Minibinder variants against an HTH gntR-type domain-containing protein

The target was an HTH gntR-type domain-containing protein.

Target sequence: MVRVDPNSSVPPFEQVRTAYAERINDGTLPVGAKLPTVRKLAEDLGIAPNTVAKAYRELEEAGLIETRGRAGTFVSAVGDESRERARQAAADYAALTRKLGLGRDEAKAIVDAALG

Starting minibinder sequence: SAEREEAVRALIRVLAEFVKEARRRGGLTPDQLYLLVEAIFFKHLPDSSEDEFEYAWFRIEALADQ

The two are predicted to dock like this:
């Protein structure tokens, strides 16, 4: 169950976004699972519907959920596959840096530069 | 139906222009604007679901951000 701490310095929409992202990433909320409607979740959490909508928008932009029109909003299979590809690329990069003798700090700096 | 889908798309475009103008003028909080758009949407499409409005809202925002 997702919960929001109104006394946290973290904005409520970010708390919602992060809670769902974590559950999607650890498999607690599996691919194809339906999320509650914005209105329903807002009521359950005691927060404004726009706050939930903002969190959902950011999850969709990150590829973690997708809208299926009138059917609702679901955990995305595409985002899961993209994340697996990203993890594999990172593992491949780590292996390359070890082969080349790059230190951890230099390896991180190269990635930071590539991400812009 | 195709006719209903076209009506939904037309309403989304009108509400996107409304959101764009309302944000430019100010005077409504983001939460107030969301609730107002929701009320207008259901007034024009009263047989809609919360899932349908949720879908429409994301499209309204995307268009308003252009």
């Amino acid at each position: 169950m997702v919960r929001v701490d109104p006394n946290s310095s973290v904005p409520p929409f970010e708390q919602v976004r992060t809670a769902y992202a974590e559950r999607i990433n650890d498999g607690t909320l599996p691919v194809g699972a339906k999320l509650p409607t914005v209105r329903k979740l807002a009521e359950d959490l005691g927060i404004a519907p726009n706050t939930v909508a903002k969190a959902y928008r950011e999850l969709e932009e990150a590829g973690l959920i997708e809208t299926r029109g009138r059917a609702g909003t679901f955990v995305s299979a595409v985002g899961d596959e993209s994340r697996e590809r990203a993890r594999q690329a990172a593992a491949d990069y780590a292996a390359l840096t070890r082969k080349l003798g790059l230190g951890r700090d230099e390896a991180k700096a190269i990635v930071d530069a590539a991400l812009g | 139906s195709a006719e209903r889908e076209e009506a939904v798309r037309a309403l989304i475009r009108v509400l996107a222009e409304f959101v764009k103008e309302a944000r430019r003028r100010g005077g409504l909080t983001p939460d107030q604007l969301y609730l107002l758009v929701e009320a207008i949407f259901f007034k024009h499409l009263p047989d809609s679901s919360e899932d349908e409005f949720e879908y429409a809202w994301f499209r309204i925002e995307a268009l308003a951000d252009q």

All structures were computer models, and each effect on binding was predicted from them rather than measured.

Trial 1 made the mutation D51H in helix 3 of the binder, and the predicted effect was strongly negative. D51 had formed a salt bridge with target K34 and rested against target G72, whereas the histidine variant could not be placed on the target with confidence. A bulkier ring with no negative charge may have fitted this spot poorly. The starting design remained the template, the best design so far and the basis for the next mutation.

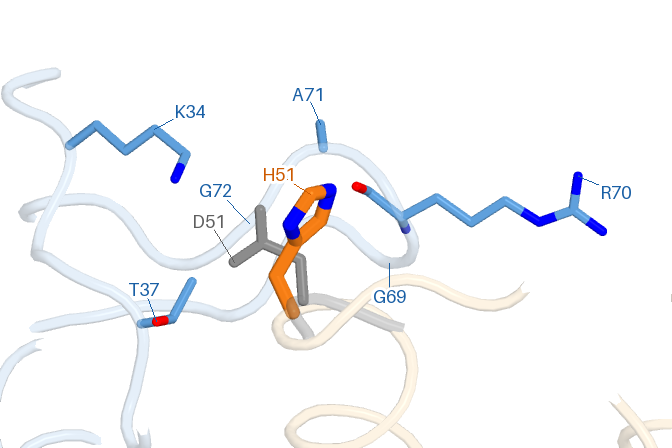
D51H laid onto the template's pose near target K34 and G72, with the old side chain in gray, the new one in orange and target residues in blue. These views use one predicted model apiece and draw its polar contacts as dashes; the discussion ignores those that don't recur across predictions.

Trial 2 introduced L35E in helix 2, and predicted affinity rose sharply. The leucine had only grazed target R39 and P49, while the glutamate formed a salt bridge with R39. Elsewhere, binder E50 gained its own salt bridge to that arginine, and binder F58 came to lie against target T67. The gain probably came from replacing an underused hydrophobic side chain with a charge complementary to its neighbour. The L35E variant became the template.

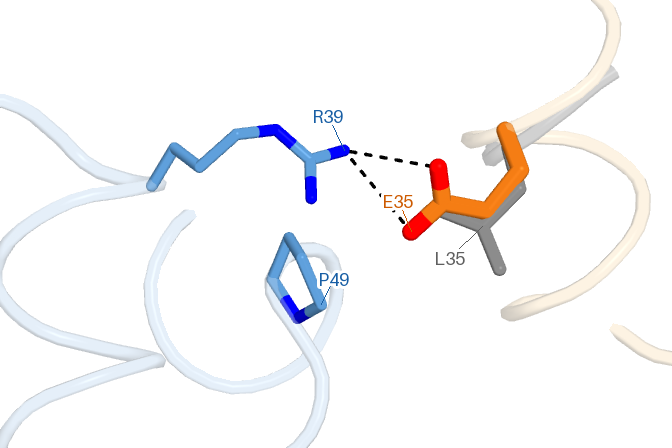
L35E beside target R39 and P49.

In trial 3, E52Q in helix 3 was predicted to be highly deleterious. E52 had lain against target R70, and with glutamine there the model gave no reliable binding arrangement. The two side chains are nearly the same size, which suggested that negative charge near R70 mattered, even though the template showed no salt bridge between the pair.

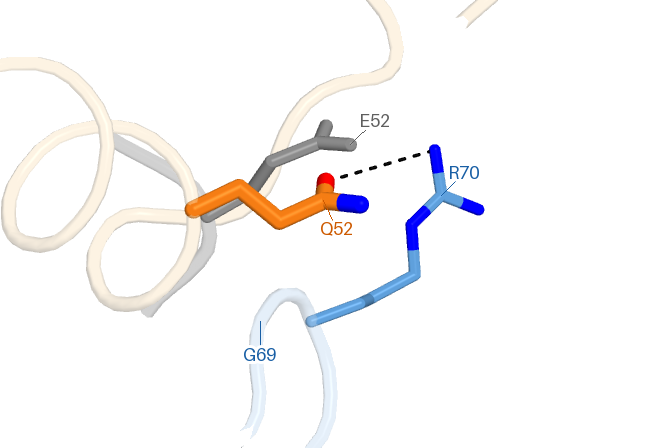
E52Q with target G69 and R70.

Trial 4 tested A62K, also in helix 3, and the predicted effect was neutral. Alanine and lysine alike made only marginal contact with target R57. The position seemed peripheral enough to accept a long, positive side chain despite the nearby arginine. The template kept its alanine.

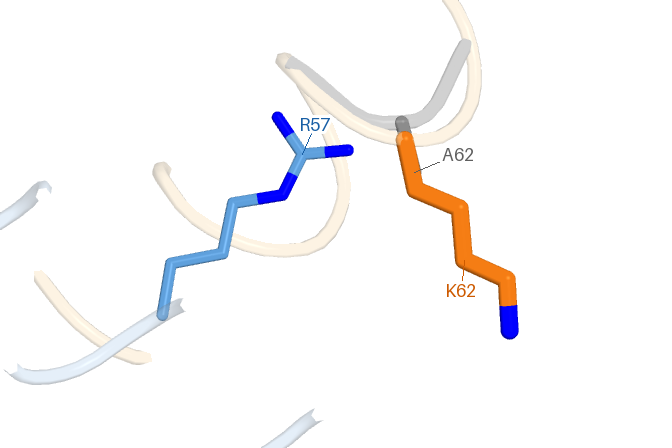
A62K near target R57.

With F58E in helix 3, the trial 5 variant was predicted to bind far more weakly. The phenylalanine had sat against target A53, Y56, R57 and T67, and no dependable complex emerged once it was replaced. Although R57 offered a positive charge, a carboxylate was probably a poor substitute for a ring that could cover the nonpolar parts of these residues.

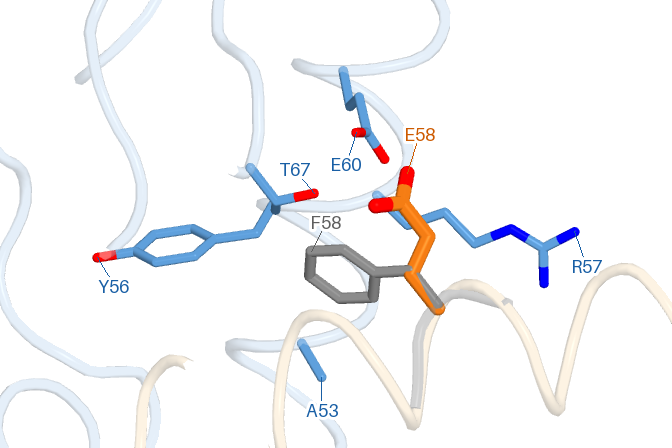
F58E laid onto the template's pose, with target A53, Y56, R57 and T67.

Trial 6 placed D31M in helix 2, and predicted affinity fell steeply. Methionine touched target A48 just as aspartate had. Further away, binder E50 exchanged its salt bridge with target R39 for a hydrogen bond to target T37, and binder D51 met target R70. These shifts did not clearly explain so large a loss, though a short polar side chain may suit position 31 better than a long hydrophobic one.

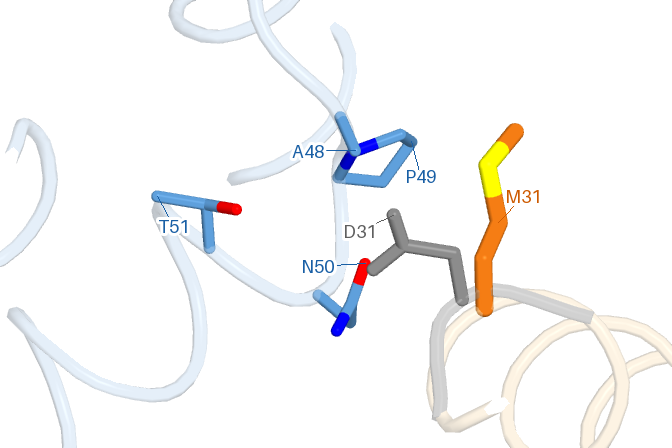
D31M alongside target A48, P49 and N50.

The mutation in trial 7 was E35I, and its predicted effect was strongly negative. The salt bridge from binder E35 to target R39 disappeared, and isoleucine found no lasting contact in its place. Both leucine and isoleucine had now ranked well below glutamate, supporting the idea that this helix 2 position contributed through charge.

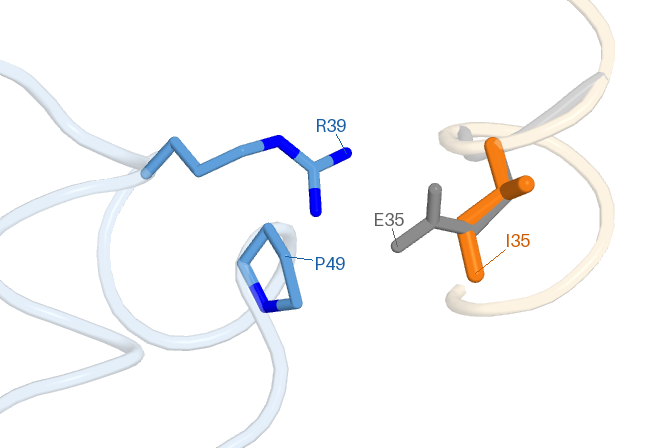
E35I with target R39 and P49.

Trial 8, Y55W in helix 3, left predicted affinity about the same. Tryptophan covered target T67 and G69 as tyrosine had, so either aromatic ring appeared adequate. Target R70 gained a hydrogen bond from the backbone of binder D47 and a contact with binder D51, while binder E50 traded its salt bridge with target R39 for a hydrogen bond to target T37. The added contacts brought no net advantage, and Y55 was retained.

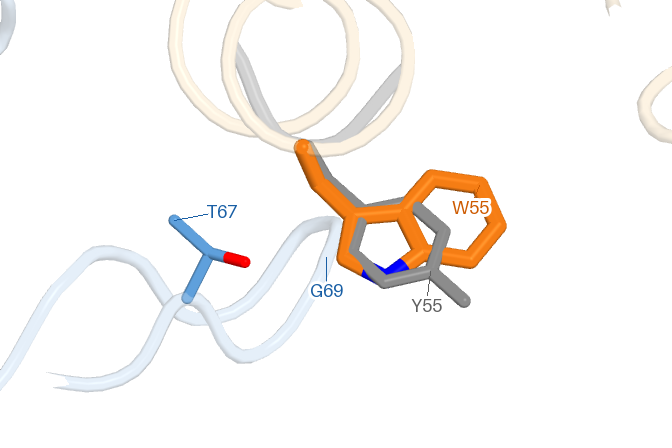
Y55W next to target T67 and G69.

Y34F, made in helix 2 for trial 9, was predicted to be deleterious. The ring still lay over target P49, N50 and A53, and the missing hydroxyl had shown no hydrogen bond to the target. Binder E50 lost its salt bridge with target R39, but that had also happened in the neutral trial 8. The contacts therefore left the preference for tyrosine unexplained.

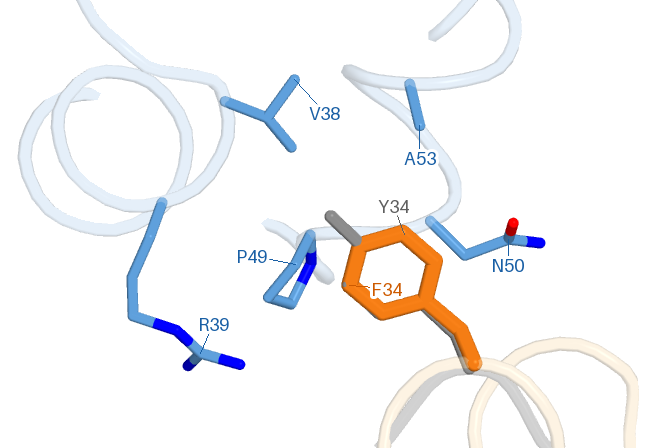
Y34F with target P49, N50 and A53.

Trial 10 changed helix 3 with F58M, and predicted affinity was much lower. The template's ring had contacted target A53, Y56, R57 and T67, but the placement of the methionine variant was uncertain. Hydrophobicity alone was apparently not enough, perhaps because a flexible chain lacks the broad, rigid face of phenylalanine.

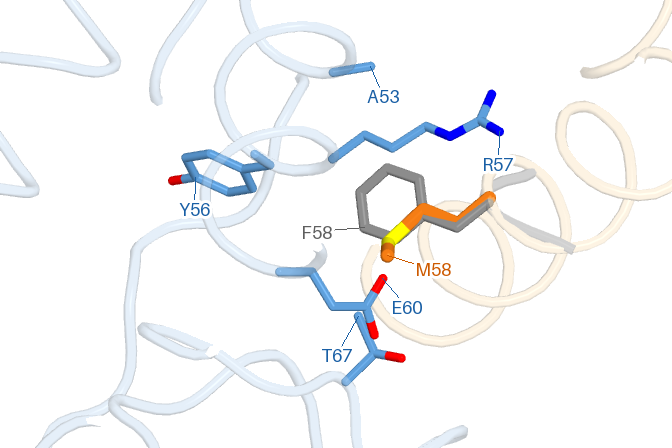
F58M superimposed on the template's pose, near target A53, Y56, R57 and T67.

Trial 11 put R4Y into helix 1, and the variant was predicted to bind much more weakly. R4 had been close to target R70, a potentially repulsive pairing. Tyrosine instead lay against R70, and binder E5 gained a salt bridge to it. However, binder Y55 left target T67, and the salt bridges from binder E50 to target R39 and from binder D65 to target R57 were lost, although E50 gained a hydrogen bond to target T37. The distant losses may have outweighed the local gains.

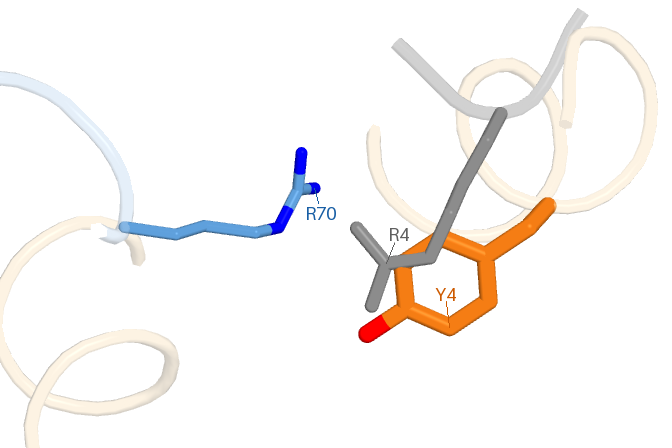
R4Y beside target R70.

For E38P in trial 12, the predicted effect was strongly negative. E38 had formed a salt bridge with target R39, which proline scarcely reached. Binder E35 also lost its bridge to R39 and binder D31 left target A48, while binder Y34 picked up target V38. Proline lacks the backbone NH used in helical hydrogen bonds, so it may have distorted helix 2 as well as removing a charge.

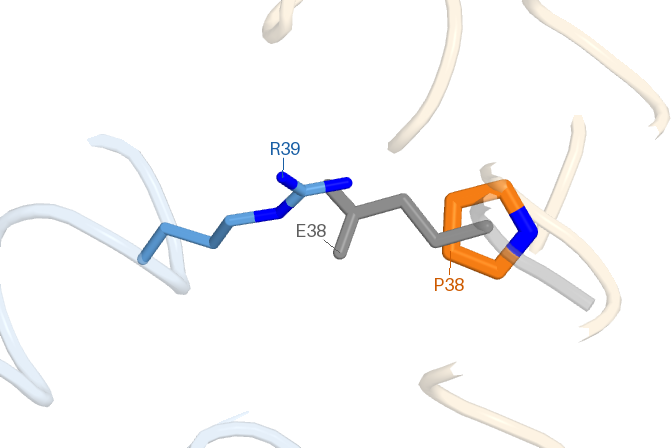
E38P near target R39.

Trial 13 tested F58V, and predicted affinity dropped a long way. No trustworthy docked structure was obtained to compare with the phenylalanine's contacts. Valine was probably too short to span the target surface from A53 to T67, and its branching next to the backbone is generally unfavorable in a helix.

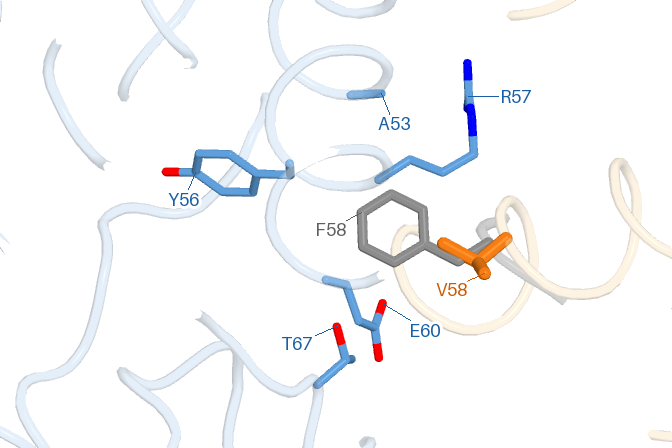
F58V with target A53, Y56, R57 and T67.

In trial 14, R4V was predicted to be severely deleterious. Valine removed the like-charge pairing with target R70 and hardly contacted that residue. As with R4Y, binder E50 lost its salt bridge to target R39 and binder Y55 lost contact with target T67. The shared pattern suggested that R4 helped position the binder indirectly, though its own target contacts did not show how.

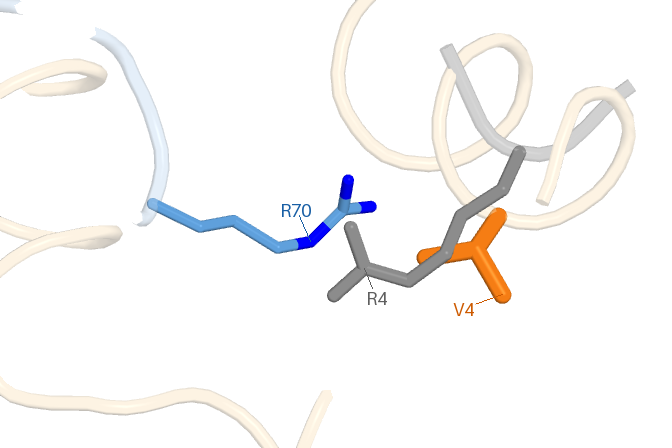
R4V next to target R70.

Trial 15 made F58D, which lowered predicted affinity greatly. As with glutamate, the model could not settle on how the variant would sit. Aspartate is short and costly to strip of water, so it was probably ill suited to the patch around target Y56 that the ring had covered.

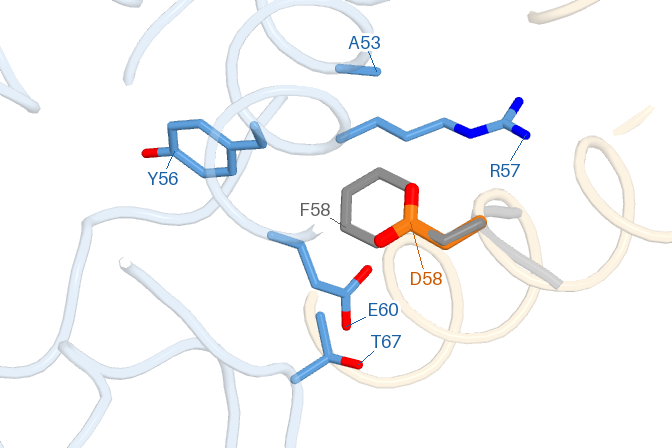
F58D overlaid on the template's pose, with target A53, Y56, R57 and T67.

Trial 16 introduced E54L in helix 3, and the variant was predicted to bind more tightly. The glutamate had touched target T37 and V38 and formed hydrogen bonds to the V38 backbone and to target T73. Leucine gave those bonds up and nestled among target V38, A53, Y56 and T67. This largely nonpolar setting plausibly favored a hydrophobic side chain over a charge whose hydrogen bonds did not repay the cost of burial.

The surrounding interface shifted too. Binder D31 moved from target A48 to a hydrogen bond with target N50, binder E50 gained one with target T37, and binder R4 came against target R70. Binder F58 lost contact with target A53, and binder D51 lost its salt bridge with target K34, implying that this bridge was dispensable here. The variant carrying L35E and E54L became the template.

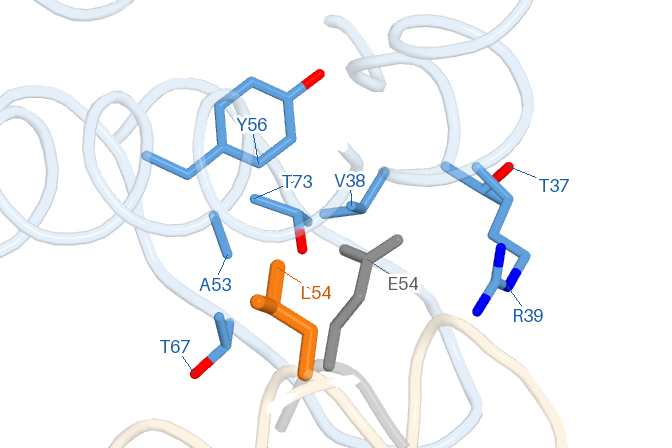
E54L among target V38, A53, Y56, T67 and T73.

Trial 17 placed S49Y in the loop before helix 3, and the predicted effect was strongly negative. Serine had only brushed target R70, whereas tyrosine made fuller contact with it, so the contacts did not account for the result. One possibility is that the loop needed a small polar residue to lead into the helix.

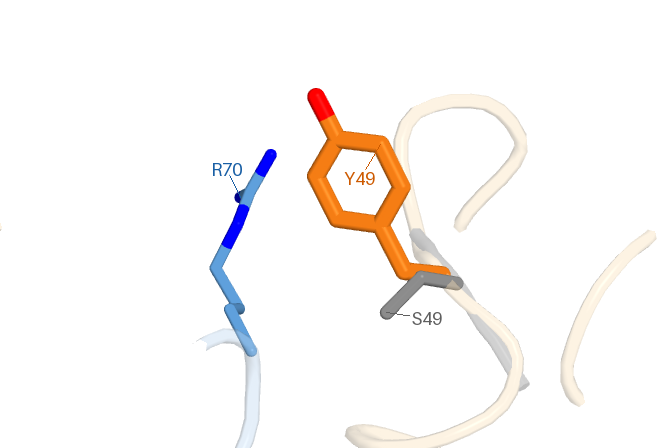
S49Y beside target R70.

With F58W in trial 18, predicted affinity fell. Tryptophan kept the phenylalanine's contacts with target Y56, R57, E60 and T67 and added a hydrogen bond to the backbone of target A53. Binder D31 regained target A48, and binder D51 formed a hydrogen bond to target T73. Against that, binder L54 and Y55 both lost target T67, and binder E50 no longer lay against target R39. The larger ring may have crowded its neighbours away from the surface.

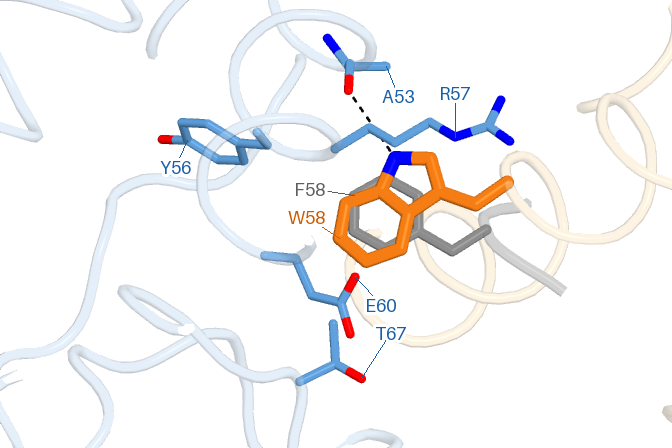
F58W with target A53, Y56, R57, E60 and T67.

Trial 19 tested E52D in helix 3, and the variant was predicted to bind more weakly. Aspartate kept the contact with target R70 and added both a salt bridge and a hydrogen bond to its backbone. Meanwhile, packing was lost between binder R4 and target R70, binder E50 and target T37, and binder L54 and target Y56. Engaging the arginine through a shorter side chain may have compromised the fit elsewhere, and E52 was kept.

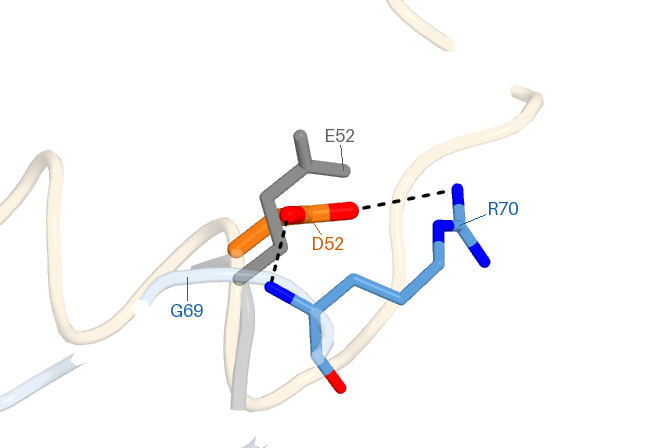
E52D near target G69 and R70.

The best design overall was the trial 16 variant, carrying L35E and E54L. Its interface was modelled with confidence, and its predicted affinity was far higher than that of the starting design.

Final sequence: SAEREEAVRALIRVLAEFVKEARRRGGLTPDQLYELVEAIFFKHLPDSSEDEFLYAWFRIEALADQ

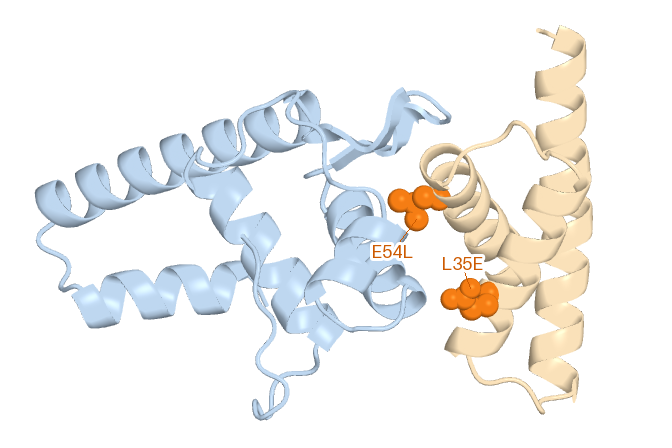
The whole final complex, with the target in pale blue, the binder in pale orange and the side chains from L35E and E54L as orange spheres.

Taken together, the predictions favored a hydrophobic centre on binder helix 3, facing target V38, A53, Y56 and T67. Leucine was preferred to glutamate at binder position 54, and either tyrosine or tryptophan served at 55. Position 58 favored phenylalanine over everything tried: acidic and nonaromatic hydrophobic replacements were predicted to be highly deleterious, and tryptophan also ranked lower. On binder helix 2, tyrosine was preferred to phenylalanine at position 34, over target P49, N50 and A53.

Around that centre, the predictions favored acidic side chains facing the target's arginines. Binder E35 and E38 paired with target R39, and glutamate at binder position 52, next to target R70, outranked both glutamine and aspartate. Binder E61 and D65 formed salt bridges with target R57, and binder E50 contacted target T37 and R39, although these positions were never varied. The binder's R4, D31, S49 and D51 were each better left in place than replaced by the residues tried.

The changes to avoid, according to the predictions, were removing the charges aimed at target R39 and R70, putting proline into helix 2, placing bulky residues at binder positions 31, 49 and 51, and replacing R4 merely because it lay near a like charge. Extra contacts at a mutated residue were an unreliable guide, since several variants gained them while losing packing elsewhere and falling in predicted affinity.